The target is a DUF6378 domain-containing protein.

Target sequence: MNILEQANDIVNKRSEEKERQYGPFSEGMRRAAQIASGMTGKDFCAEDMYAALVALKLSRHSYNYKEDNLLDACAYIGALDNYEKEKRDESNKG

Starting minibinder: NLSKKDLIDIAAIILTAATVNLSDNIKDVLQDGEESEEPKKYDEIELKFLKSTVEDAVELVKVLIKEAEKQQ

Structure prediction before any mutation:
């Protein structure tokens, strides 16, 4: 099973089994953005937190190889995409 | 062209994203465990995934601290 199929399991299958609206990471990312904004004085959103973790995993892979770096990066990218789609769909309905 | 302040802000963002996400999702793992007679592999996979992210964040912060010290 390639990393794209594995990332799909992490991001999508778990969300379907738990009936989550935004997937497993979204509440944490929104909270992290609030905390990071307070610490830095900047205006971060949840999407910025997902992107930061993608960058972290890619940076770790290029610096110190680990088997799961690319898988984890794909999972964060997939979770970010799901989060943005759900926000877009909600905005269009409202 | 990152300043020392920028490096500290990057470390803060990365640690915050990793640790808050782990904290919130541990609650979900515990709730799912109560509803199931045996742990699902998805819960174990999610925990491993979040733990790995925190470990990577700590290692990155060590690198950022070394880079900030070089600018003195």
């Amino acid at each position: 099973m390639n990393i794209l199929e594995q990332a799909n399991d992490i991001v999508n299958k778990r969300s379907e089994e738990k009936e989550r609206q935004y997937g497993p990471f979204s509440e944490g990312m929104r909270r992290a953005a609030q905390i990071a904004s307070g610490m830095t004085g900047k205006d971060f959103c949840a999407e910025d937190m997902y992107a930061a973790l993608v960058a972290l995993k890619l940076s770790r892979h290029s610096y110190n190889y680990k088997e799961d770096n690319l898988l984890d990066a794909c999972a964060y990218i997939g979770a970010l995409d799901n989060y943005e789609k759900e926000k877009r769909d909600e905005s269009n309905k409202g | 062209n990152l300043s020392k302040k920028d490096l500290i802000d990057i470390a803060a963002i990365i640690l915050t994203a990793a640790t808050v996400n782990l904290s919130d999702n541990i609650k979900d793992v515990l709730q799912d465990g109560e509803e199931s007679e045996e742990p699902k592999k998805y819960d174990e996979i999610e925990l491993k995934f979040l733990k790995s992210t925190v470990e990577d964040a700590v290692e990155l912060v060590k690198v950022l601290i070394k880079e900030a010290e070089k600018q003195q």

All structures and outcomes here are computed predictions, and none has been checked by experiment.

## Mutant 1: A17K+D32S+I45L

A17K+D32S+I45L scored far below the starting design, and the mutant could not be placed reliably on the target. Binder Ala17 had rested against target Met49 and Leu53, so burying a long, charged lysine there is the likeliest problem. However, the other edits also replaced contacting residues: binder Asp32 had paired with target Lys18, and binder Ile45 had touched target Ile10.

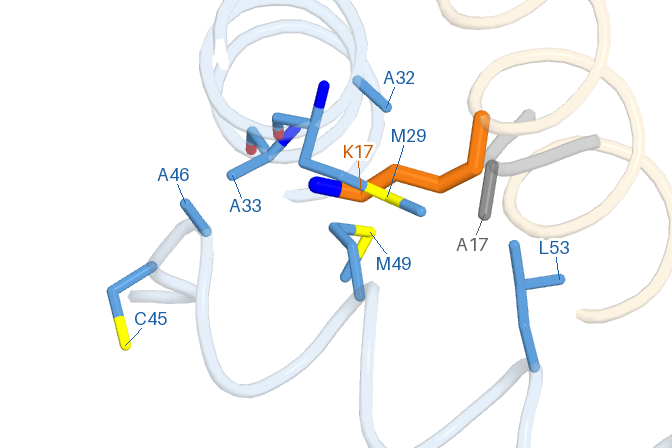
A17K overlaid on the starting pose near target Met49 and Leu53, with the old side chain gray, the new one orange and target residues blue. In every panel, a dashed line is a polar contact in that particular model; a bond that most other predictions lack is treated as absent in the text.

## Mutant 2: D43A

With D43A the modelled interaction got stronger, and this became the parent sequence for further edits. Binder Asp43 had formed salt bridges with target Arg14 and Lys18, whereas alanine simply leaned against Arg14. Other binder acids already paired with both, so this aspartate may have added too little to repay the cost of shedding its water.

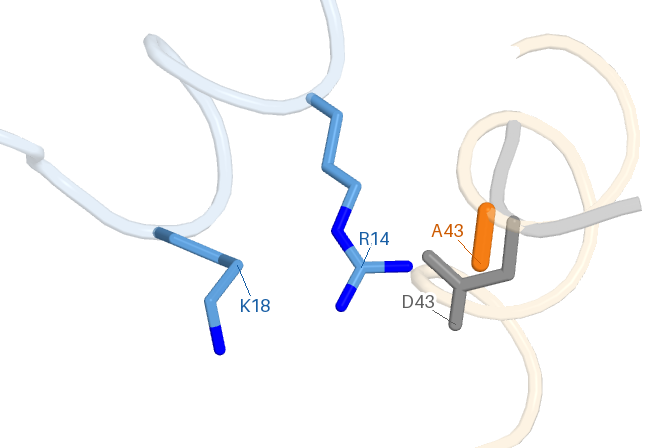
D43A beside target Arg14 and Lys18.

## Mutant 3: D9A

D9A scored below the parent sequence. Binder Asp9 had lain against target Thr40 and formed a salt bridge with Lys42. Alanine only grazed Thr40, and binder Lys5 lost its hydrogen bond to that residue's backbone. Unlike the acid at position 43, this one appears to earn its place.

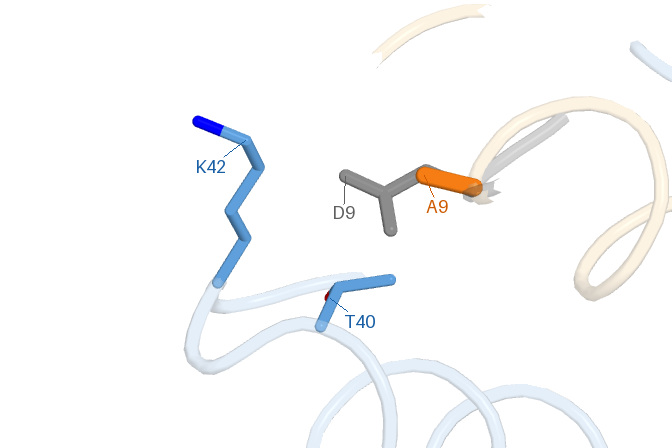
D9A with target Thr40 and Lys42.

## Mutant 4: T16R+E46D+L60F

The modelled interaction got much weaker with T16R+E46D+L60F, leaving no dependable pose. Binder Thr16 had fitted against target Ala32 and Ile35, binder Glu46 had paired with target Arg14 and Arg20, and binder Leu60 had touched target Leu56. Crowding by the larger side chains and the shorter reach of aspartate are both plausible causes, but cannot be separated here.

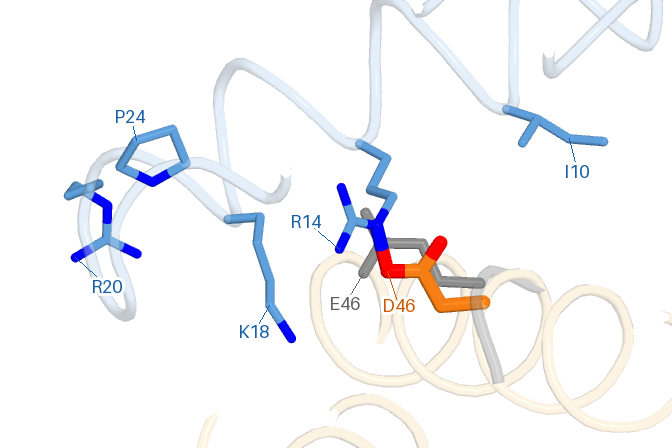
E46D among target Arg14, Lys18 and Arg20.

## Mutant 5: S52N

S52N scored about level with the parent sequence and was not kept. Binder Ser52 had hydrogen-bonded to target Lys57, while asparagine made only glancing contact with target Lys57 and Asp72. That hydrogen bond seems to contribute little on balance.

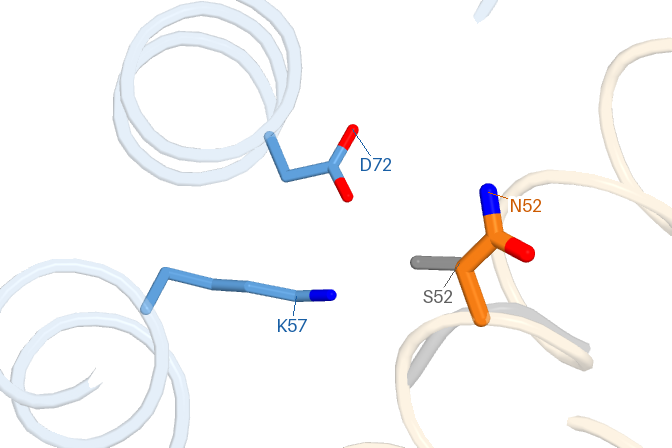
S52N near target Lys57 and Asp72.

## Mutant 6: I13R+E46S+A57S

I13R+E46S+A57S fell far below the parent sequence, with no trustworthy placement. Binder Ile13 had nestled against target Phe44 and Met49, a greasy surface poorly suited to arginine. Serine at binder position 46 also removed the charge that had paired with target Arg14 and Arg20, while binder Ala57 had little contact to lose.

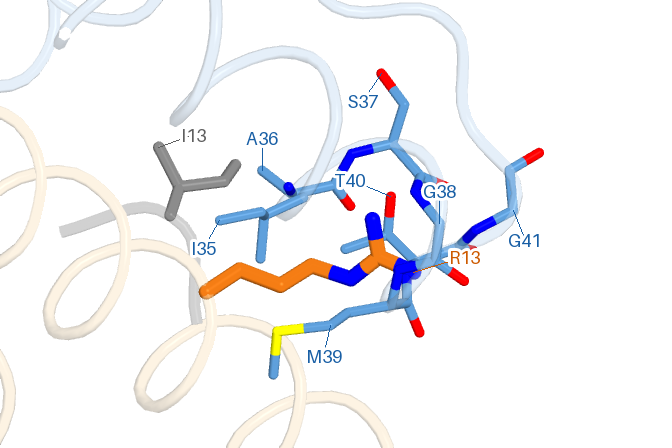
I13R overlaid on the parent pose, near target Ala36, Met39 and Thr40.

## Mutant 7: K5A

K5A left the modelled interaction essentially unchanged, so the lysine stayed. Binder Lys5 had hydrogen-bonded to the backbone of target Thr40, but also sat near the positive charge of target Lys42. Alanine made no lasting contact, and losing an attraction together with a repulsion may have cancelled out.

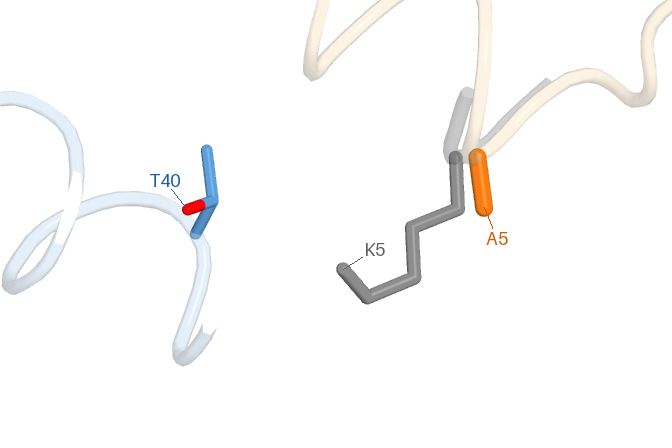
K5A beside target Thr40.

## Mutant 8: A57W

A57W scored far below the parent sequence. Like the alanine, tryptophan only brushed target Leu56. Elsewhere, binder Thr53 lost contact with target Leu53, and binder Lys5 lost its hydrogen bond to target Thr40. The large ring may have disturbed how the helices sit, though the contacts alone hardly explain so large a drop.

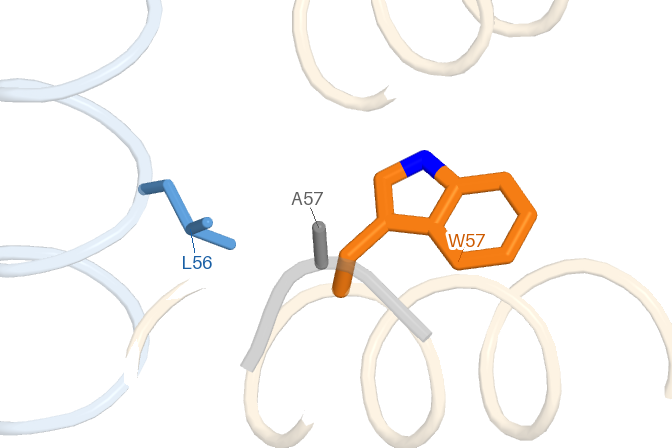
A57W next to target Leu56.

## Mutant 9: T53N

T53N made the modelled interaction much weaker. Binder Thr53 had fitted against target Leu53, Lys57 and Tyr76 while hydrogen-bonding to the tyrosine. Asparagine kept the Tyr76 contacts and added a hydrogen bond to Lys57, but lost the close packing with Leu53 and Lys57. Threonine's compact, branched shape probably matters more than an extra polar contact.

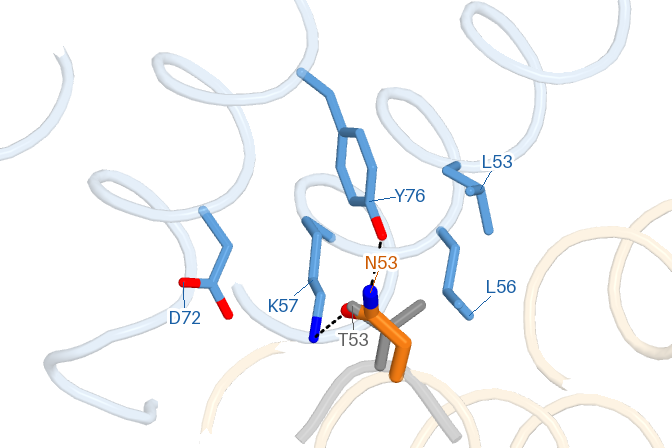
T53N among target Leu53, Lys57 and Tyr76.

## Mutant 10: P39V

P39V scored far above the parent sequence and was carried forward. Near the start of the binder's second helix, proline had only skimmed target Arg14 and Glu17, whereas valine settled against Glu17 and Lys18. Binder Glu35 gained a salt bridge to target Lys18, and binder Asp24 and Asp28 gained hydrogen bonds. Removing proline's rigid ring may have let the neighbouring loop fit better.

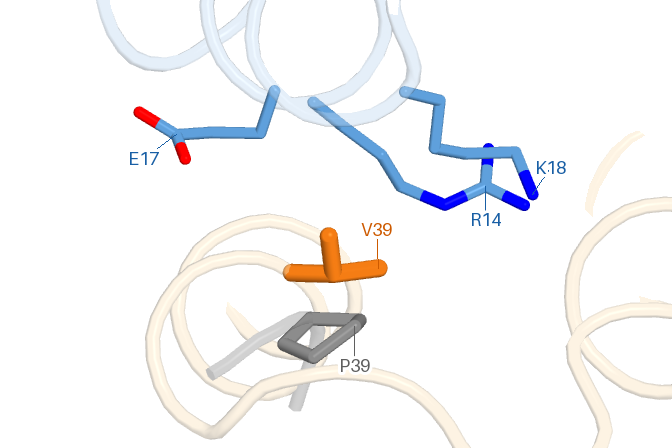
P39V with target Arg14, Glu17 and Lys18.

## Mutant 11: E35I

E35I made no real difference to the modelled interaction and was dropped. In the binder's loop, isoleucine gave up the salt bridge to target Lys18 and found no stable partner. Binder Asp32 meanwhile gained contacts with target Lys18 and Arg20, which may have offset this and the other contacts lost.

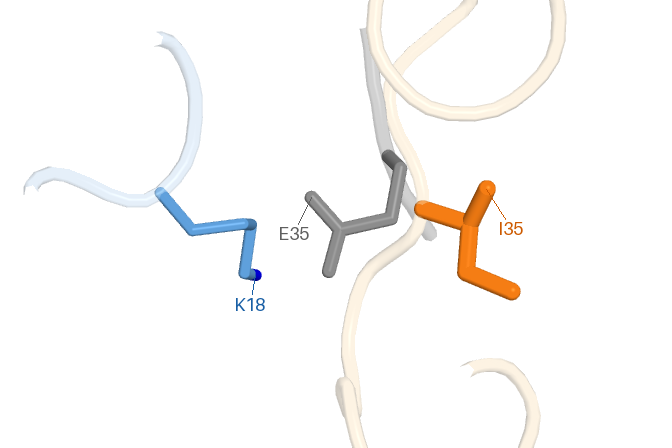
E35I near target Lys18.

## Mutant 12: I13R

On its own, I13R scored far below the parent sequence, and no reliable complex emerged. This isolated one edit from mutant 6 and showed that it could do the damage alone. The patch formed by target Phe44 and Met49 presumably needs a hydrophobic partner and cannot accommodate a long, charged one.

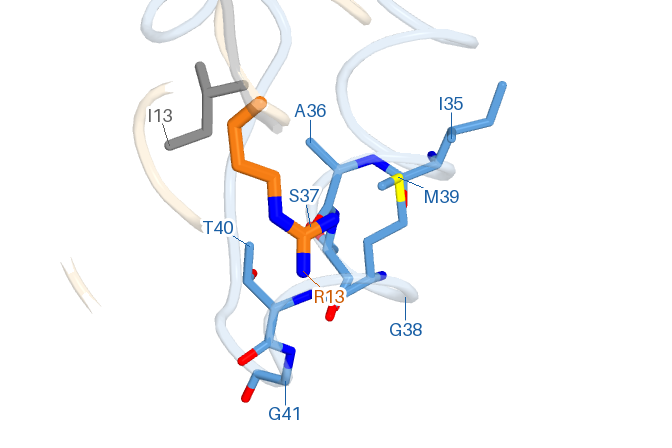
I13R superimposed on the parent pose, beside target Ile35, Met39 and Thr40.

## Mutant 13: N21Q+D32E+V63E

The modelled interaction got stronger with N21Q+D32E+V63E, which became the parent sequence. Binder Gln21 kept the contact with target Met29 and also reached target Phe25, touching it and hydrogen-bonding to its backbone. Binder Glu63 formed a salt bridge with target Arg60, where valine had made no regular contact. Binder Glu32 retained the bridges to target Arg14 and Lys18. The new contacts suggest useful extra reach, but no edit was tested alone.

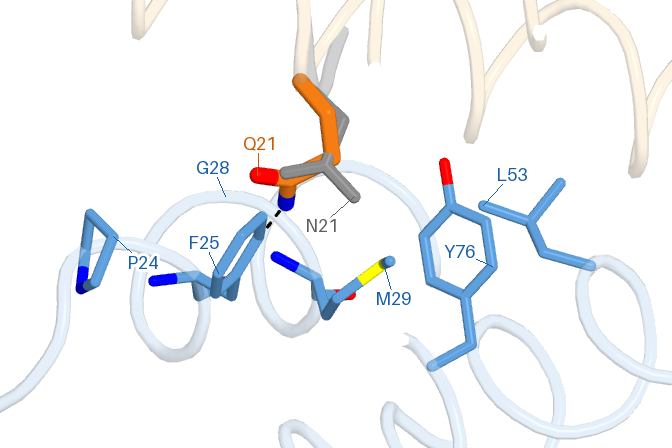
N21Q with target Phe25 and Met29.

## Mutant 14: D24W+E32D+D56M

D24W+E32D+D56M came in far below the parent sequence. Binder Met56 still lay against the target but lacked aspartate's salt bridges to target Lys57, Arg60 and Lys66. Binder Trp24 likewise traded a bridge to target Arg31 for packing, and the shorter binder Asp32 lost its bridge to target Arg14. Together, these changes suggest that nonpolar contact is a poor substitute for charge pairing on these basic patches.

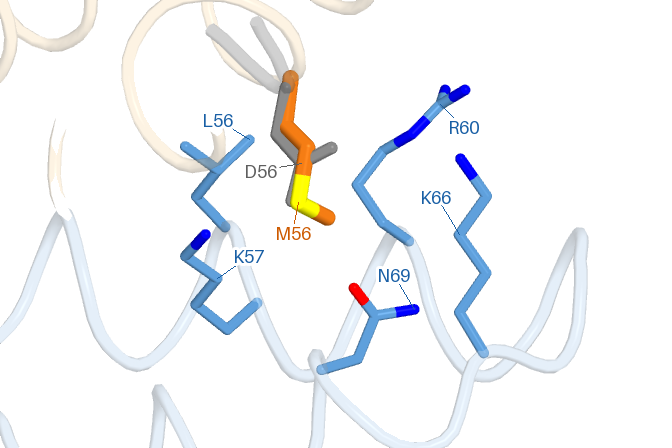
D56M among target Lys57, Arg60 and Lys66.

## Mutant 15: K5E+E46P+K48M

K5E+E46P+K48M gave a much weaker modelled interaction and no credible pose. Binder Lys5 had been dispensable earlier, and binder Lys48 scarcely reached target Asp68. Suspicion therefore falls on binder position 46, where proline would remove a salt bridge to target Arg14 and could kink the second helix.

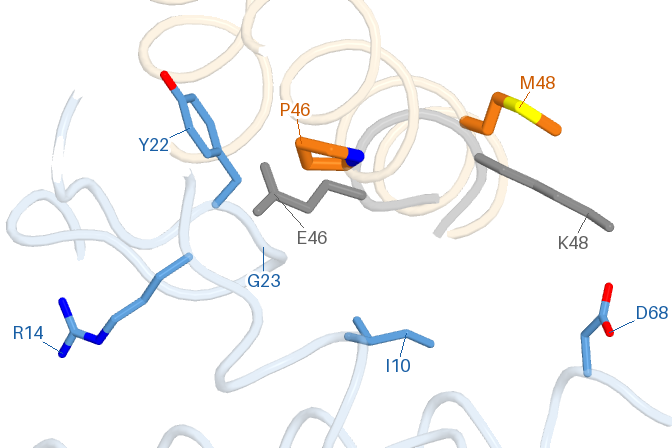
E46P+K48M near target Ile10, Arg14 and Asp68.

## Mutant 16: D9Y+Q21M+N25Y

D9Y+Q21M+N25Y scored below the parent sequence. Binder Tyr9 still touched target Thr40, but target Lys42 lost its salt bridges to binder positions 9 and 6. Binder Met21 lay against target Phe25, Gly28 and Met29 without glutamine's hydrogen bond, and binder Tyr25, like the asparagine, only grazed target Arg14. The lost polar contacts are a reasonable explanation, consistent with D9A.

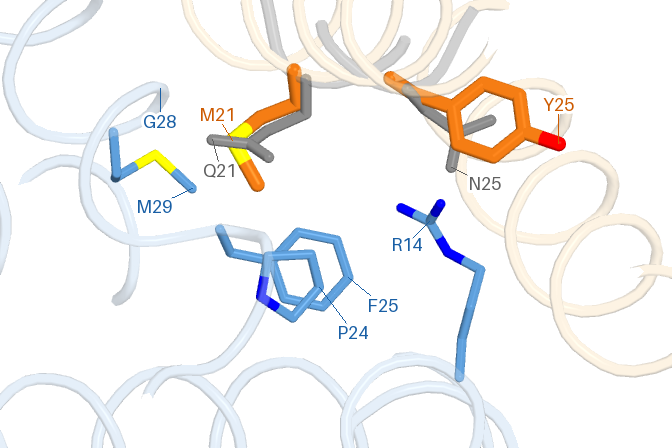
Q21M+N25Y with target Arg14, Phe25 and Met29.

## Mutant 17: A12I+N25F+V39E

A12I+N25F+V39E scored above the parent sequence and replaced it. Binder Ile12 covered target Ala36 and Thr40 as well as Met39, and binder Phe25 rested against target Arg14. Binder Glu39 gave up valine's contact with Arg14 but added a salt bridge to target Lys18. Nearby, binder Glu34 took over the salt bridges of binder Glu32 and Glu35. Better packing, rearranged charge pairs or both could account for the gain.

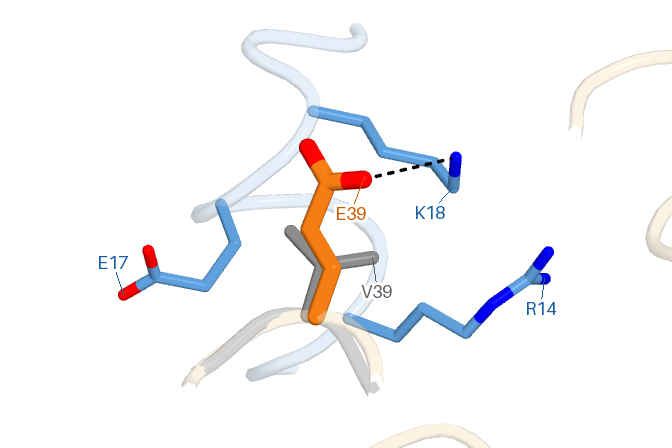
V39E beside target Arg14, Glu17 and Lys18.

## Mutant 18: A17R+A18I+E63S

With A17R+A18I+E63S, the modelled interaction became much weaker and the binder's position uncertain. As in mutant 1, a long, positive side chain replaced binder Ala17 against target Met49 and Leu53. That is the leading suspect, although binder Ile18 added bulk near Leu53 and binder Ser63 could not form the salt bridge to target Arg60.

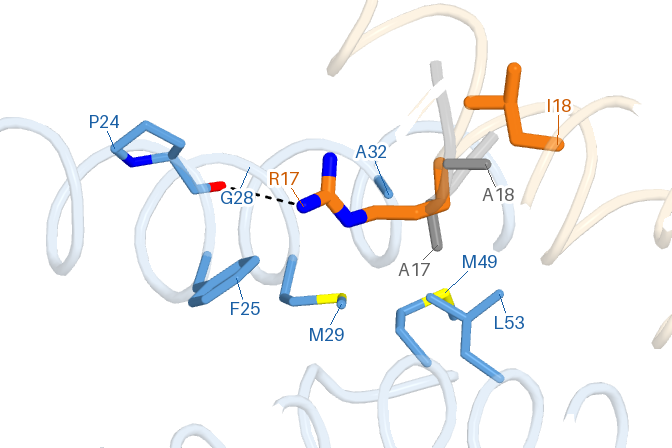
A17R+A18I with target Met29, Met49 and Leu53.

## Mutant 19: T16M+E39Y+T53L

T16M+E39Y+T53L scored far below the parent sequence. Binder Leu53 lost threonine's hydrogen bond to target Tyr76 and sat only loosely in its site, while binder Tyr39 let go of target Lys18. Binder Met16 shifted from target Ala32 toward Ala36 and Met39, and binder Ala17 lost contact with target Met49. The result echoes T53N, though all three edits may have contributed.

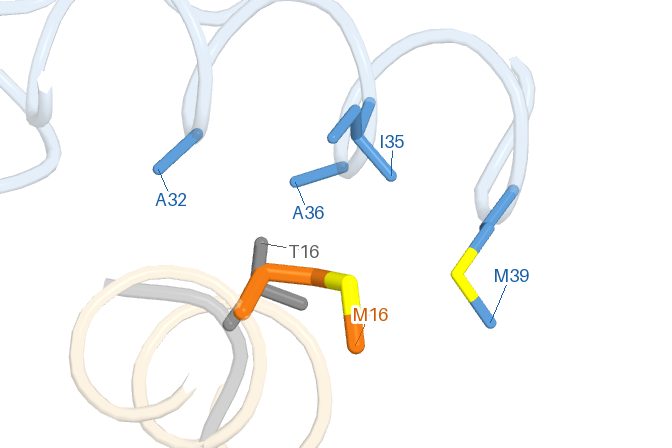
T16M among target Ala32, Ile35, Ala36 and Met39.

## The best design and what the target favors

Mutant 17 was the best overall, scoring far above the start with a confidently predicted interface. Relative to the start, it carried A12I+N21Q+N25F+D32E+P39E+D43A+V63E.

Final sequence: NLSKKDLIDIAIIILTAATVQLSDFIKDVLQEGEESEEEKKYAEIELKFLKSTVEDAVELVKELIKEAEKQQ

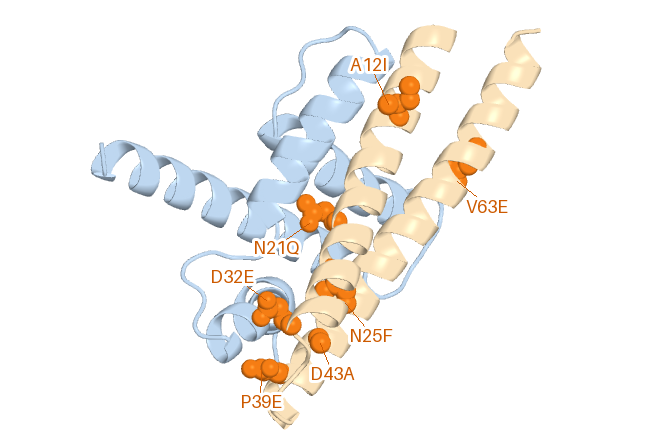
The final complex, with the target pale blue, the binder pale orange and side chains that differ from the start as orange spheres.

The predictions favor a closely fitted, largely hydrophobic centre. On the binder's first helix, that means nonpolar Ile13 against target Phe44 and Met49, and probably compact residues at positions 16 and 17. On the second, binder Thr53 combined packing with a hydrogen bond to target Tyr76, a fit that neither asparagine nor leucine reproduced. Binder Tyr42 and Phe49 also made broad contact but were never varied.

Around that centre, the predictions favor acids facing the target's basic residues, most clearly binder Asp9 opposite target Lys42. Combined edits also support binder Asp24 opposite target Arg31, and binder Asp56 and Glu63 along target Lys57, Arg60 and Lys66. Binder Ile12, Gln21 and Phe25 rest on similarly shared evidence. Not every salt bridge helped: binder position 43 did better as alanine, and Glu35 was dispensable. At binder position 39, valine clearly beat proline, and glutamate suited the best design.

The changes to avoid, by these predictions, are long positive side chains in the hydrophobic centre, tryptophan at binder position 57, and probably proline within the second helix.